Edits to a minibinder against a DUF4124 domain-containing protein

The target is a DUF4124 domain-containing protein from Methylovulum miyakonense.

Target sequence: MKFLLLILTSLFTMGVSAEVYKCTDASGNKVYRSSPCSEGYKNIQIDLTTGKTVDLDEEKKLQILKAQKEQEELEHKQLEEQQENLRKLQIINESKKNQLLIKENPNKFSAFAIPPYELEKLTPLVKRYEGRLAEIERLRGIAAQQALASGQCNRVESSELNERSTKDLLVFLVDCSNTKSFYFDQNQLAKQ

Starting binder sequence: MKLKEEEELAEELFRKFEQEIRNSSNYRSPYKLYRFMRRYFREQKYSDKVYIILEQYVAEEFEK

Modelled complex:
């Protein structure tokens, strides 16, 4: 008797299902089942407790669309991170070129003529153009060299983005040890 | 000989400036230190060679 009670208890838990499946074939014929519909049938789940219906085909489509949207968002986030990392690398590379030029030529450039930008502590002017910092690093290096090449600058003390800049035209100011100063716009510097 | 004198002068200026900075919390950046030095000594009329050597000492200090 004790073994029969244990077996009956296990079987008793298997009989608790409050869901019915309405299966509709291509011809419009409907069959109600206690298990999900076969492939090729429209599959509607009916909750016998609440009376709610769920179109399982539509639910599956919604789950697929949700997963696709989540995948697209992840891919977009990863692309944004990759682009930001590339931007930062380009800024670092241009800054290293300027520092090497300065370090190799102390008679022509102050050691501090072209200070590397601290990305978290940009001045308001430089922050206005922070999406273009790699270009700005390159151009302020070229501006320093162009001032020297003019023969009117004995040593570059500073080369930096200037307040005359606009979104359409970057302007750089080069200050020299002999008190002379030079303004260069990006078009003058792009010809290298 | 003249170069040796300029090196000695640049070392003296660096130590004088460095000691003053060590007594102040305001100058922890090499670029701020350099800008402060230039303001402090702009009226002193030292040779360009002295300032170039001084700049090298400051740059080396912050490479440590």
């Amino acid at each position: 008797m004790k073994f029969l009670l244990l077996i009956l208890t296990s079987l008793f838990t298997m009989g608790v299902s409050a869901e019915v499946y309405k299966c509709t074939d291509a011809s419009g014929n409907k069959v109600y089942r206690s298990s999900p519909c076969s492939e090729g049938y429209k599959n509607i789940q009916i909750d016998l407790t609440t009376g709610k219906t769920v179109d399982l085909d539509e639910e599956k489509k919604l789950q697929i669309l949700k997963a696709q949207k989540e995948q697209e968002e992840l891919e977009h986030k990863q692309l944004e991170e990759q682009q930001e990392n590339l931007r930062k690398l380009q800024i670092i590379n241009e800054s290293k070129k300027n520092q090497l030029l300065i370090k190799e030529n102390p008679n022509k450039f102050s050691a501090f003529a072209i200070p590397p930008y601290e990305l978290e502590k940009l001045t308001p002017l430089v922050k206005r153009y922070e999406g273009r910092l790699a270009e700005i690093e390159r151009l302020r290096g070229i501006a320093a060299q162009q001032a020297l090449a003019s023969g009117q600058c004995n040593r570059v003390e500073s080369s930096e983005l200037n307040e005359r800049s606009t979104k359409d035209l970057l302007v750089f100011l080069v200050d020299c040890s002999n008190t002379k100063s030079f303004y260069f716009d990006q078009n003058q510097l792009a010809k290298q | 000989m003249k170069l040796k004198e300029e090196e000695e002068l640049a070392e003296e200026l660096f130590r004088k400036f460095e000691q003053e900075i060590r007594n102040s919390s305001n100058y922890r950046s090499p670029y701020k230190l350099y800008r402060f030095m230039r303001r402090y000594f702009r009226e002193q009329k030292y040779s360009d060679k002295v300032y170039i050597i001084l700049e090298q000492y400051v740059a080396e200090e912050f490479e440590k």

All structures and binding effects described here are predicted by computation, and none has been measured.

1. The first design makes the edits D48Q/I52V in the binder's third helix. The starting binder serves as the template, meaning the best design so far, and it has no reliable placement on the target, so neither old residue has contacts to report. Predicted binding is essentially unchanged, and the template stays. In the new model, Q48 rests against target R155 and V52 against target P106 and R155, without an evident gain from either contact.

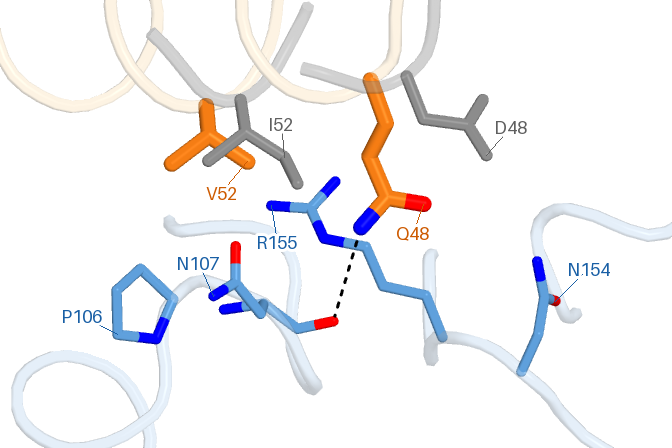
D48Q/I52V beside target P106, N107, N154 and R155, with old side chains in gray, new ones in orange and target residues in blue. In every panel, a dashed line is a polar contact in that particular model; the text counts only contacts that most of the models share.

2. E55D shortens an acidic side chain in the third helix, where the template again offers no dependable contacts. The design ranks worse and is set aside. It also fails to settle on the target, so there are no contacts to explain the drop.

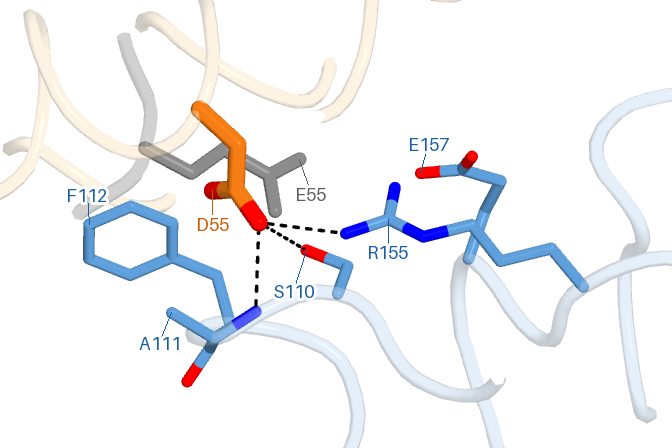
E55D with target S110, A111, F112, R155 and E157.

3. Y31K/V58H/A59D replaces a tyrosine in the second helix and two small nonpolar residues in the third, none with a known target partner in the template. Computed binding goes down, and the edits are dropped. The binder's placement remains uncertain. Trading these side chains for charged or polar ones may remove surface useful for packing, though the three effects cannot be separated.

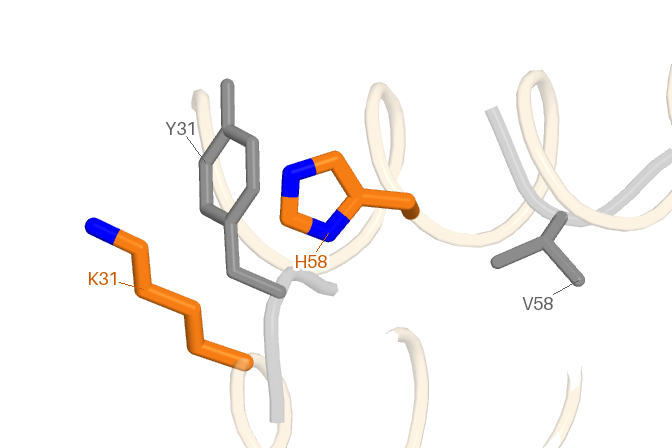
Y31K/V58H, with the old binder overlaid on the new pose and no target residue near enough to draw.

4. K45V changes a lysine in the loop between the second and third helices, which has no assignable contacts in the template. Predicted binding is improved, and this design becomes the template. The binder now has a defined position, with V45 against target N178. A compact, uncharged side chain probably fits there more easily than a long, flexible lysine, and the benefit belongs to this one edit.

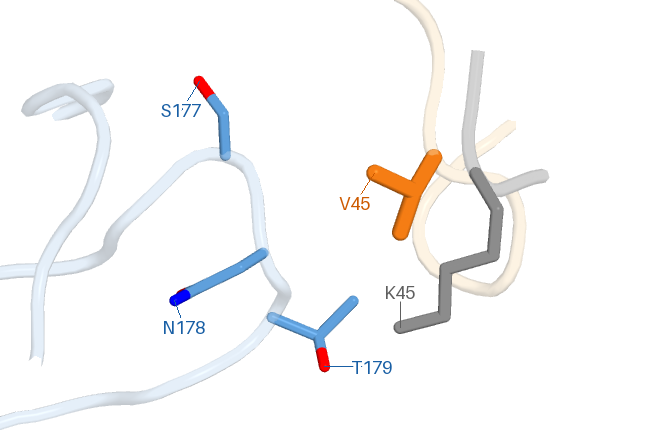
K45V near target S177, N178 and T179, with the old binder overlaid on the new pose.

5. E55D/V58I alters two residues in the third helix. Binder E55 hydrogen bonds to target S110 and the A111 backbone, lies against S110, A111 and F112, and forms a salt bridge with R155, close to the like charge of E157. Binder V58 touches target F112. Predicted affinity falls sharply, so the template is retained. The variant has no trustworthy bound structure, and it is unclear why two such conservative edits cost so much in this background.

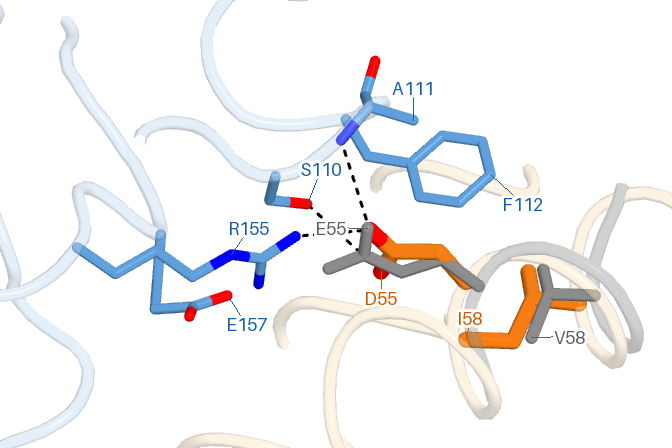
E55D/V58I with target S110, A111, F112, R155 and E157.

6. S25H/D48N/E55D combines a loop edit with two in the third helix. Binder S25 has no stable target contact, D48 only grazes target N107, N154 and R155, and E55 holds the network just described. This combination is predicted to be beneficial, and all three edits enter the template. H25 stays free of the target, while N48 hydrogen bonds to the target N107 backbone and leans on R155. D55 keeps the hydrogen bonds and salt bridge and is no longer close to target E157. Binder Y34 also gains packing and a hydrogen bond with target S110. The amide of N48 can donate a hydrogen bond where aspartate cannot, which may help, but no edit is isolated. Given designs 2 and 5, the value of D55 seems to depend on the surrounding sequence.

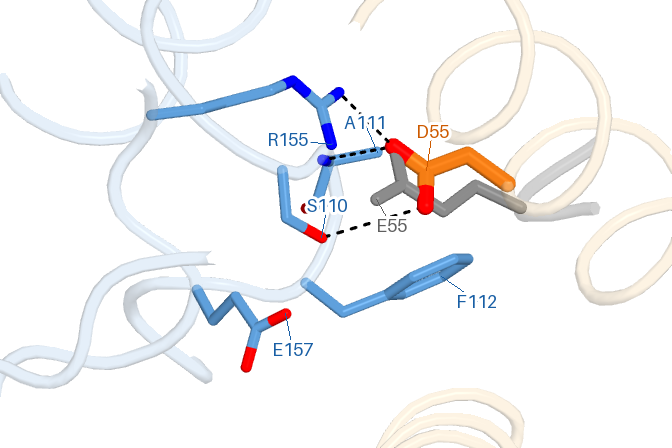
E55D among target S110, A111, F112, R155 and E157.

7. Y34W/R38M/D55Q edits the second and third helices. Binder Y34 hydrogen bonds to target S110 and contacts F112, R38 forms a salt bridge with target E157, and D55 pairs with target R155 while bonding to S110 and the A111 backbone. The design ranks far worse and is discarded. No convincing complex is predicted. Neither methionine nor glutamine can form a salt bridge, and tryptophan adds bulk while removing a hydroxyl, so any of the three could contribute.

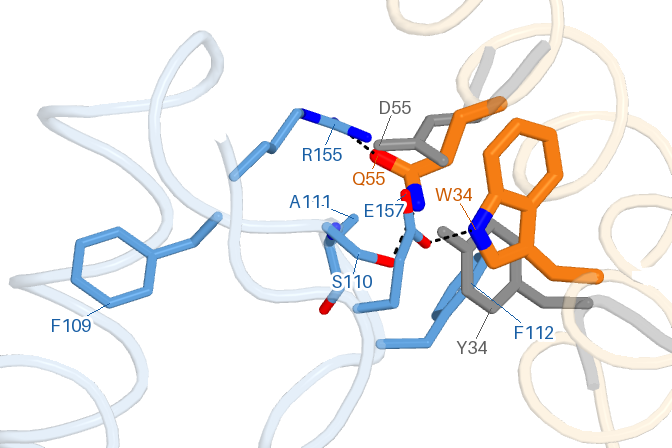
Y34W/D55Q with target F109, S110, A111, F112, R155 and E157.

8. Y34H/I52V puts smaller side chains at two interface positions. Binder Y34 touches target S110 and F112, with a hydrogen bond to the serine, and I52 sits against target P106 and N107. Computed binding goes up, making this the new template. H34 hydrogen bonds to both S110 and E157 of the target and still contacts F112, while V52 keeps the same partners as isoleucine. Binder D55 loses its packing on target A111 and now lies near E157. Histidine's two ring nitrogens suit a site between two polar partners, a plausible source of the gain, although V52 may share in it.

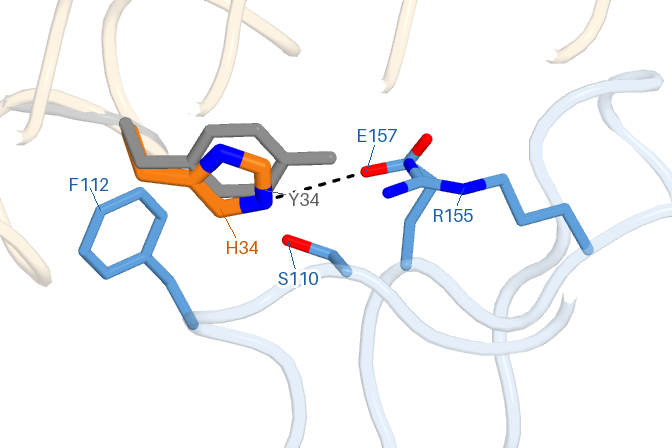
Y34H with target S110, F112, R155 and E157.

9. R38Q/V58A removes a charge from the second helix and trims a side chain in the third. Binder R38 lies along target E157 and forms a salt bridge with it, and V58 contacts target F112. The pair is predicted to be strongly deleterious and is not kept. The binder loses its defined position. Glutamine cannot replace the ionic pairing, and alanine offers little surface to the phenylalanine ring, so both losses may matter.

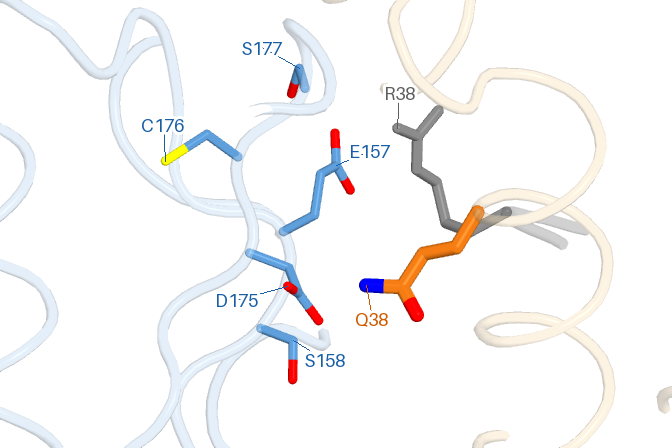
R38Q near target E157, S158, D175, C176 and S177, with the variant overlaid on the earlier design's pose.

10. Q19P changes a residue in the first helix that makes no lasting contact with the target. Predicted binding is greatly reduced, and the template stands. The variant cannot be placed with confidence. Proline lacks the backbone NH that a helix needs for hydrogen bonding, so the likely cause is damage to the binder's own fold.

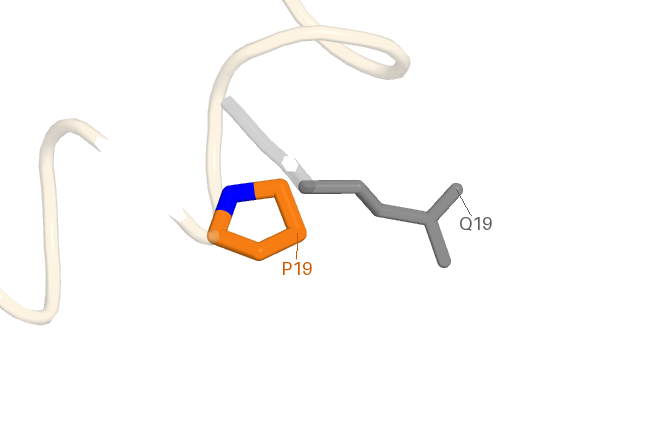
Q19P, with the variant overlaid on the earlier design's pose and no target residue within drawing range.

11. V58I/A59I enlarges two neighbors in the third helix. Binder V58 already rests on target F112, whereas A59 hardly reaches it. Predicted affinity rises, and both edits are carried into the template. The two isoleucines now pack against F112, probably covering more of its nonpolar ring. The new contact comes from position 59, but the edits are not tested separately. V58I is also part of the much poorer design 5, so it does not guarantee a gain.

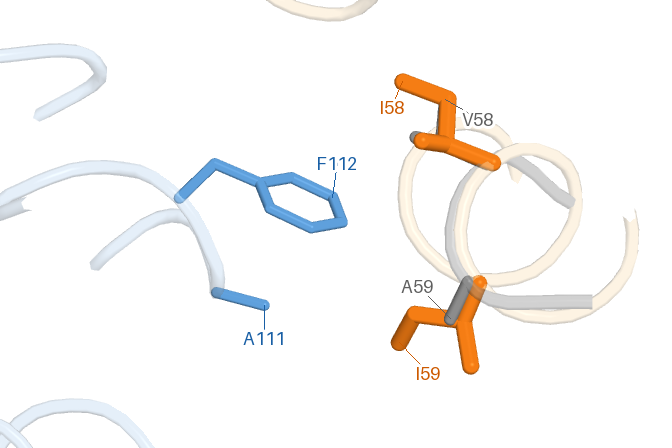
V58I/A59I next to target A111 and F112.

12. E43G/Q44E changes two residues in the loop before the third helix, neither in steady contact with the target. The edits are predicted to be roughly neutral and are not adopted. G43 just brushes target T179, and E44 does the same at S177. Such marginal contacts seem too light to matter.

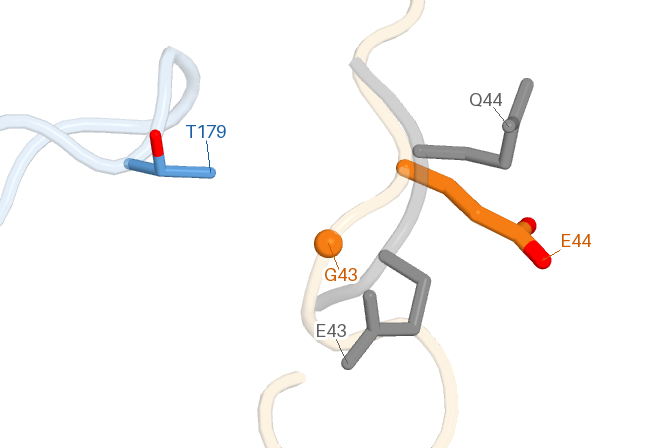
E43G/Q44E near target T179.

13. K4E/E18L/S24E alters two residues in the first helix and one in the following loop, all without a consistent target partner. Computed binding stays about level, as the template remains in place. The new residues do not engage the target either, although binder D55 regains its packing on target A111. These positions appear to tolerate changes in charge because they lie outside the interface.

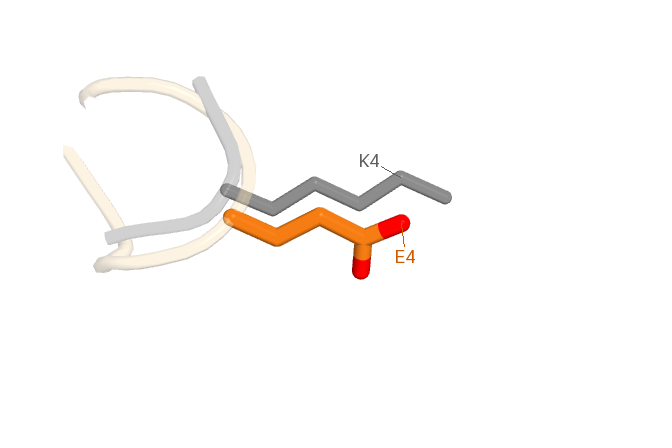
K4E, with no target residue close enough to show.

14. R42Y/I59Y introduces two tyrosines. Binder R42, in the loop after the second helix, only skims target T179, and I59 packs against target F112. Computed binding drops steeply, and the design is set aside. It has no reliable bound arrangement. A tyrosine at 59 may be too bulky for the space beside F112, but the edit at 42 could also be responsible.

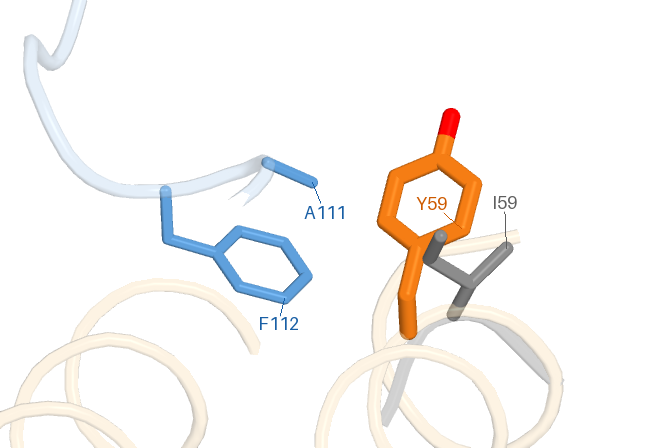
I59Y by target A111 and F112, with the variant overlaid on the earlier design's pose.

15. K49F/D55N/I59V makes three edits along the third helix. Binder K49 has a glancing contact with target N107, D55 holds the salt bridge to target R155 and the hydrogen bonds to S110 and A111, and I59 touches target F112. This design ranks far below the template, which is kept. Its position on the target is unresolved. Asparagine preserves the size of aspartate but not its charge, so, as in design 7, loss of the R155 pairing is a reasonable suspect. The shorter V59 and the aromatic F49 may add to the cost.

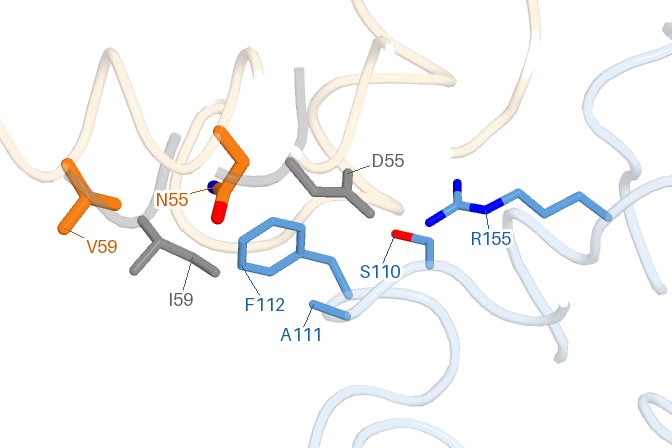
D55N/I59V with target S110, A111, F112 and R155, the variant overlaid on the earlier design's pose.

16. H34F/K49R/Y51V edits the second and third helices. Binder H34 hydrogen bonds to target S110 and E157 and touches F112, and K49 lightly meets target N107. Binder Y51 lies against target R155 and S177 and hydrogen bonds to the S177 backbone. Predicted affinity falls by a wide margin, and the edits are rejected. No dependable complex emerges. Phenylalanine cannot make the histidine's hydrogen bonds, and valine lacks the tyrosine's reach and hydroxyl, which likely weakens two parts of the interface at once.

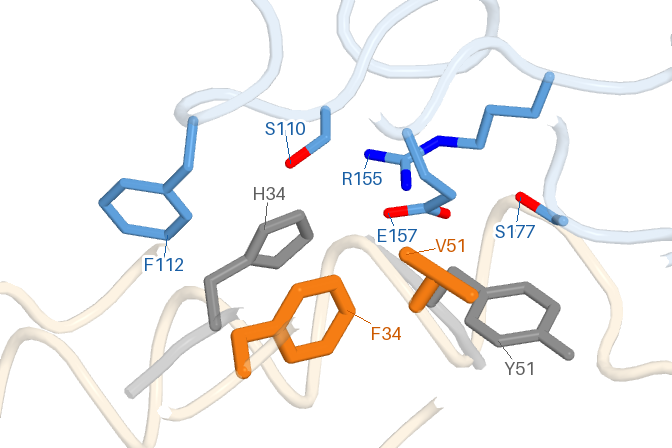
H34F/Y51V with target S110, F112, R155, E157 and S177, the variant overlaid on the earlier design's pose.

The best overall is design 11, which carries S25H/Y34H/K45V/D48N/I52V/E55D/V58I/A59I. It ranks far better than the starting binder and has a confidently predicted interface.

Final binder sequence: MKLKEEEELAEELFRKFEQEIRNSHNYRSPYKLHRFMRRYFREQVYSNKVYVILDQYIIEEFEK

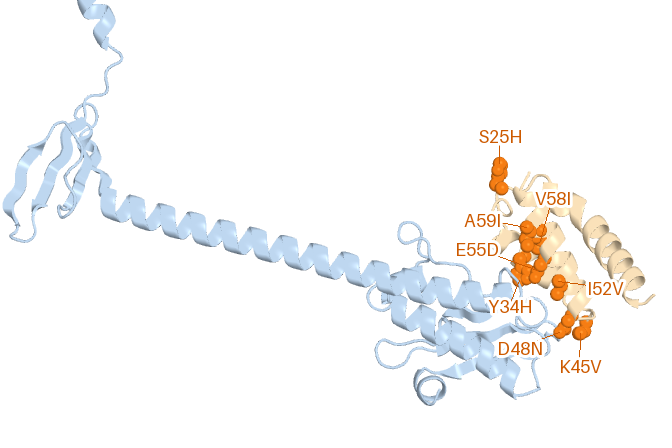
The whole final complex, with the target in pale blue, the binder in pale orange and the side chains that differ from the start as orange spheres.

The predictions favor a binder that uses its second and third helices to surround target F112 with nonpolar surface. Binder P30, Y31, H34, I58 and I59 all contact that ring, and Y31 also covers target P115 and P116. Medium-sized aliphatic side chains suit positions 58 and 59. Valine serves at 52, against target P106, and at 45, against target N178, where the edit is beneficial on its own.

Beside this patch, the models favor matched charges and hydrogen bonds. Position 55 appears to need an acid, pairing with target R155 and bonding to S110 and the A111 backbone, with the choice of aspartate or glutamate depending on context. Histidine at 34 links target S110 and E157. Arginine at 38 lies against target E157 and, in the final model, forms its salt bridge with D175. Asparagine at 48 bonds to target N154 and the N107 backbone, and tyrosine at 51 rests on target R155 while reaching the S177 backbone.

The predictions argue against proline in the first helix. They also disfavor neutralizing 38 or 55, placing tryptophan or phenylalanine at 34, shrinking 51, 58 or 59, and putting tyrosine at 59, although each of these is tested only alongside other edits. The edits tried at binder positions 4, 18, 24, 43 and 44 leave predicted binding about where it is.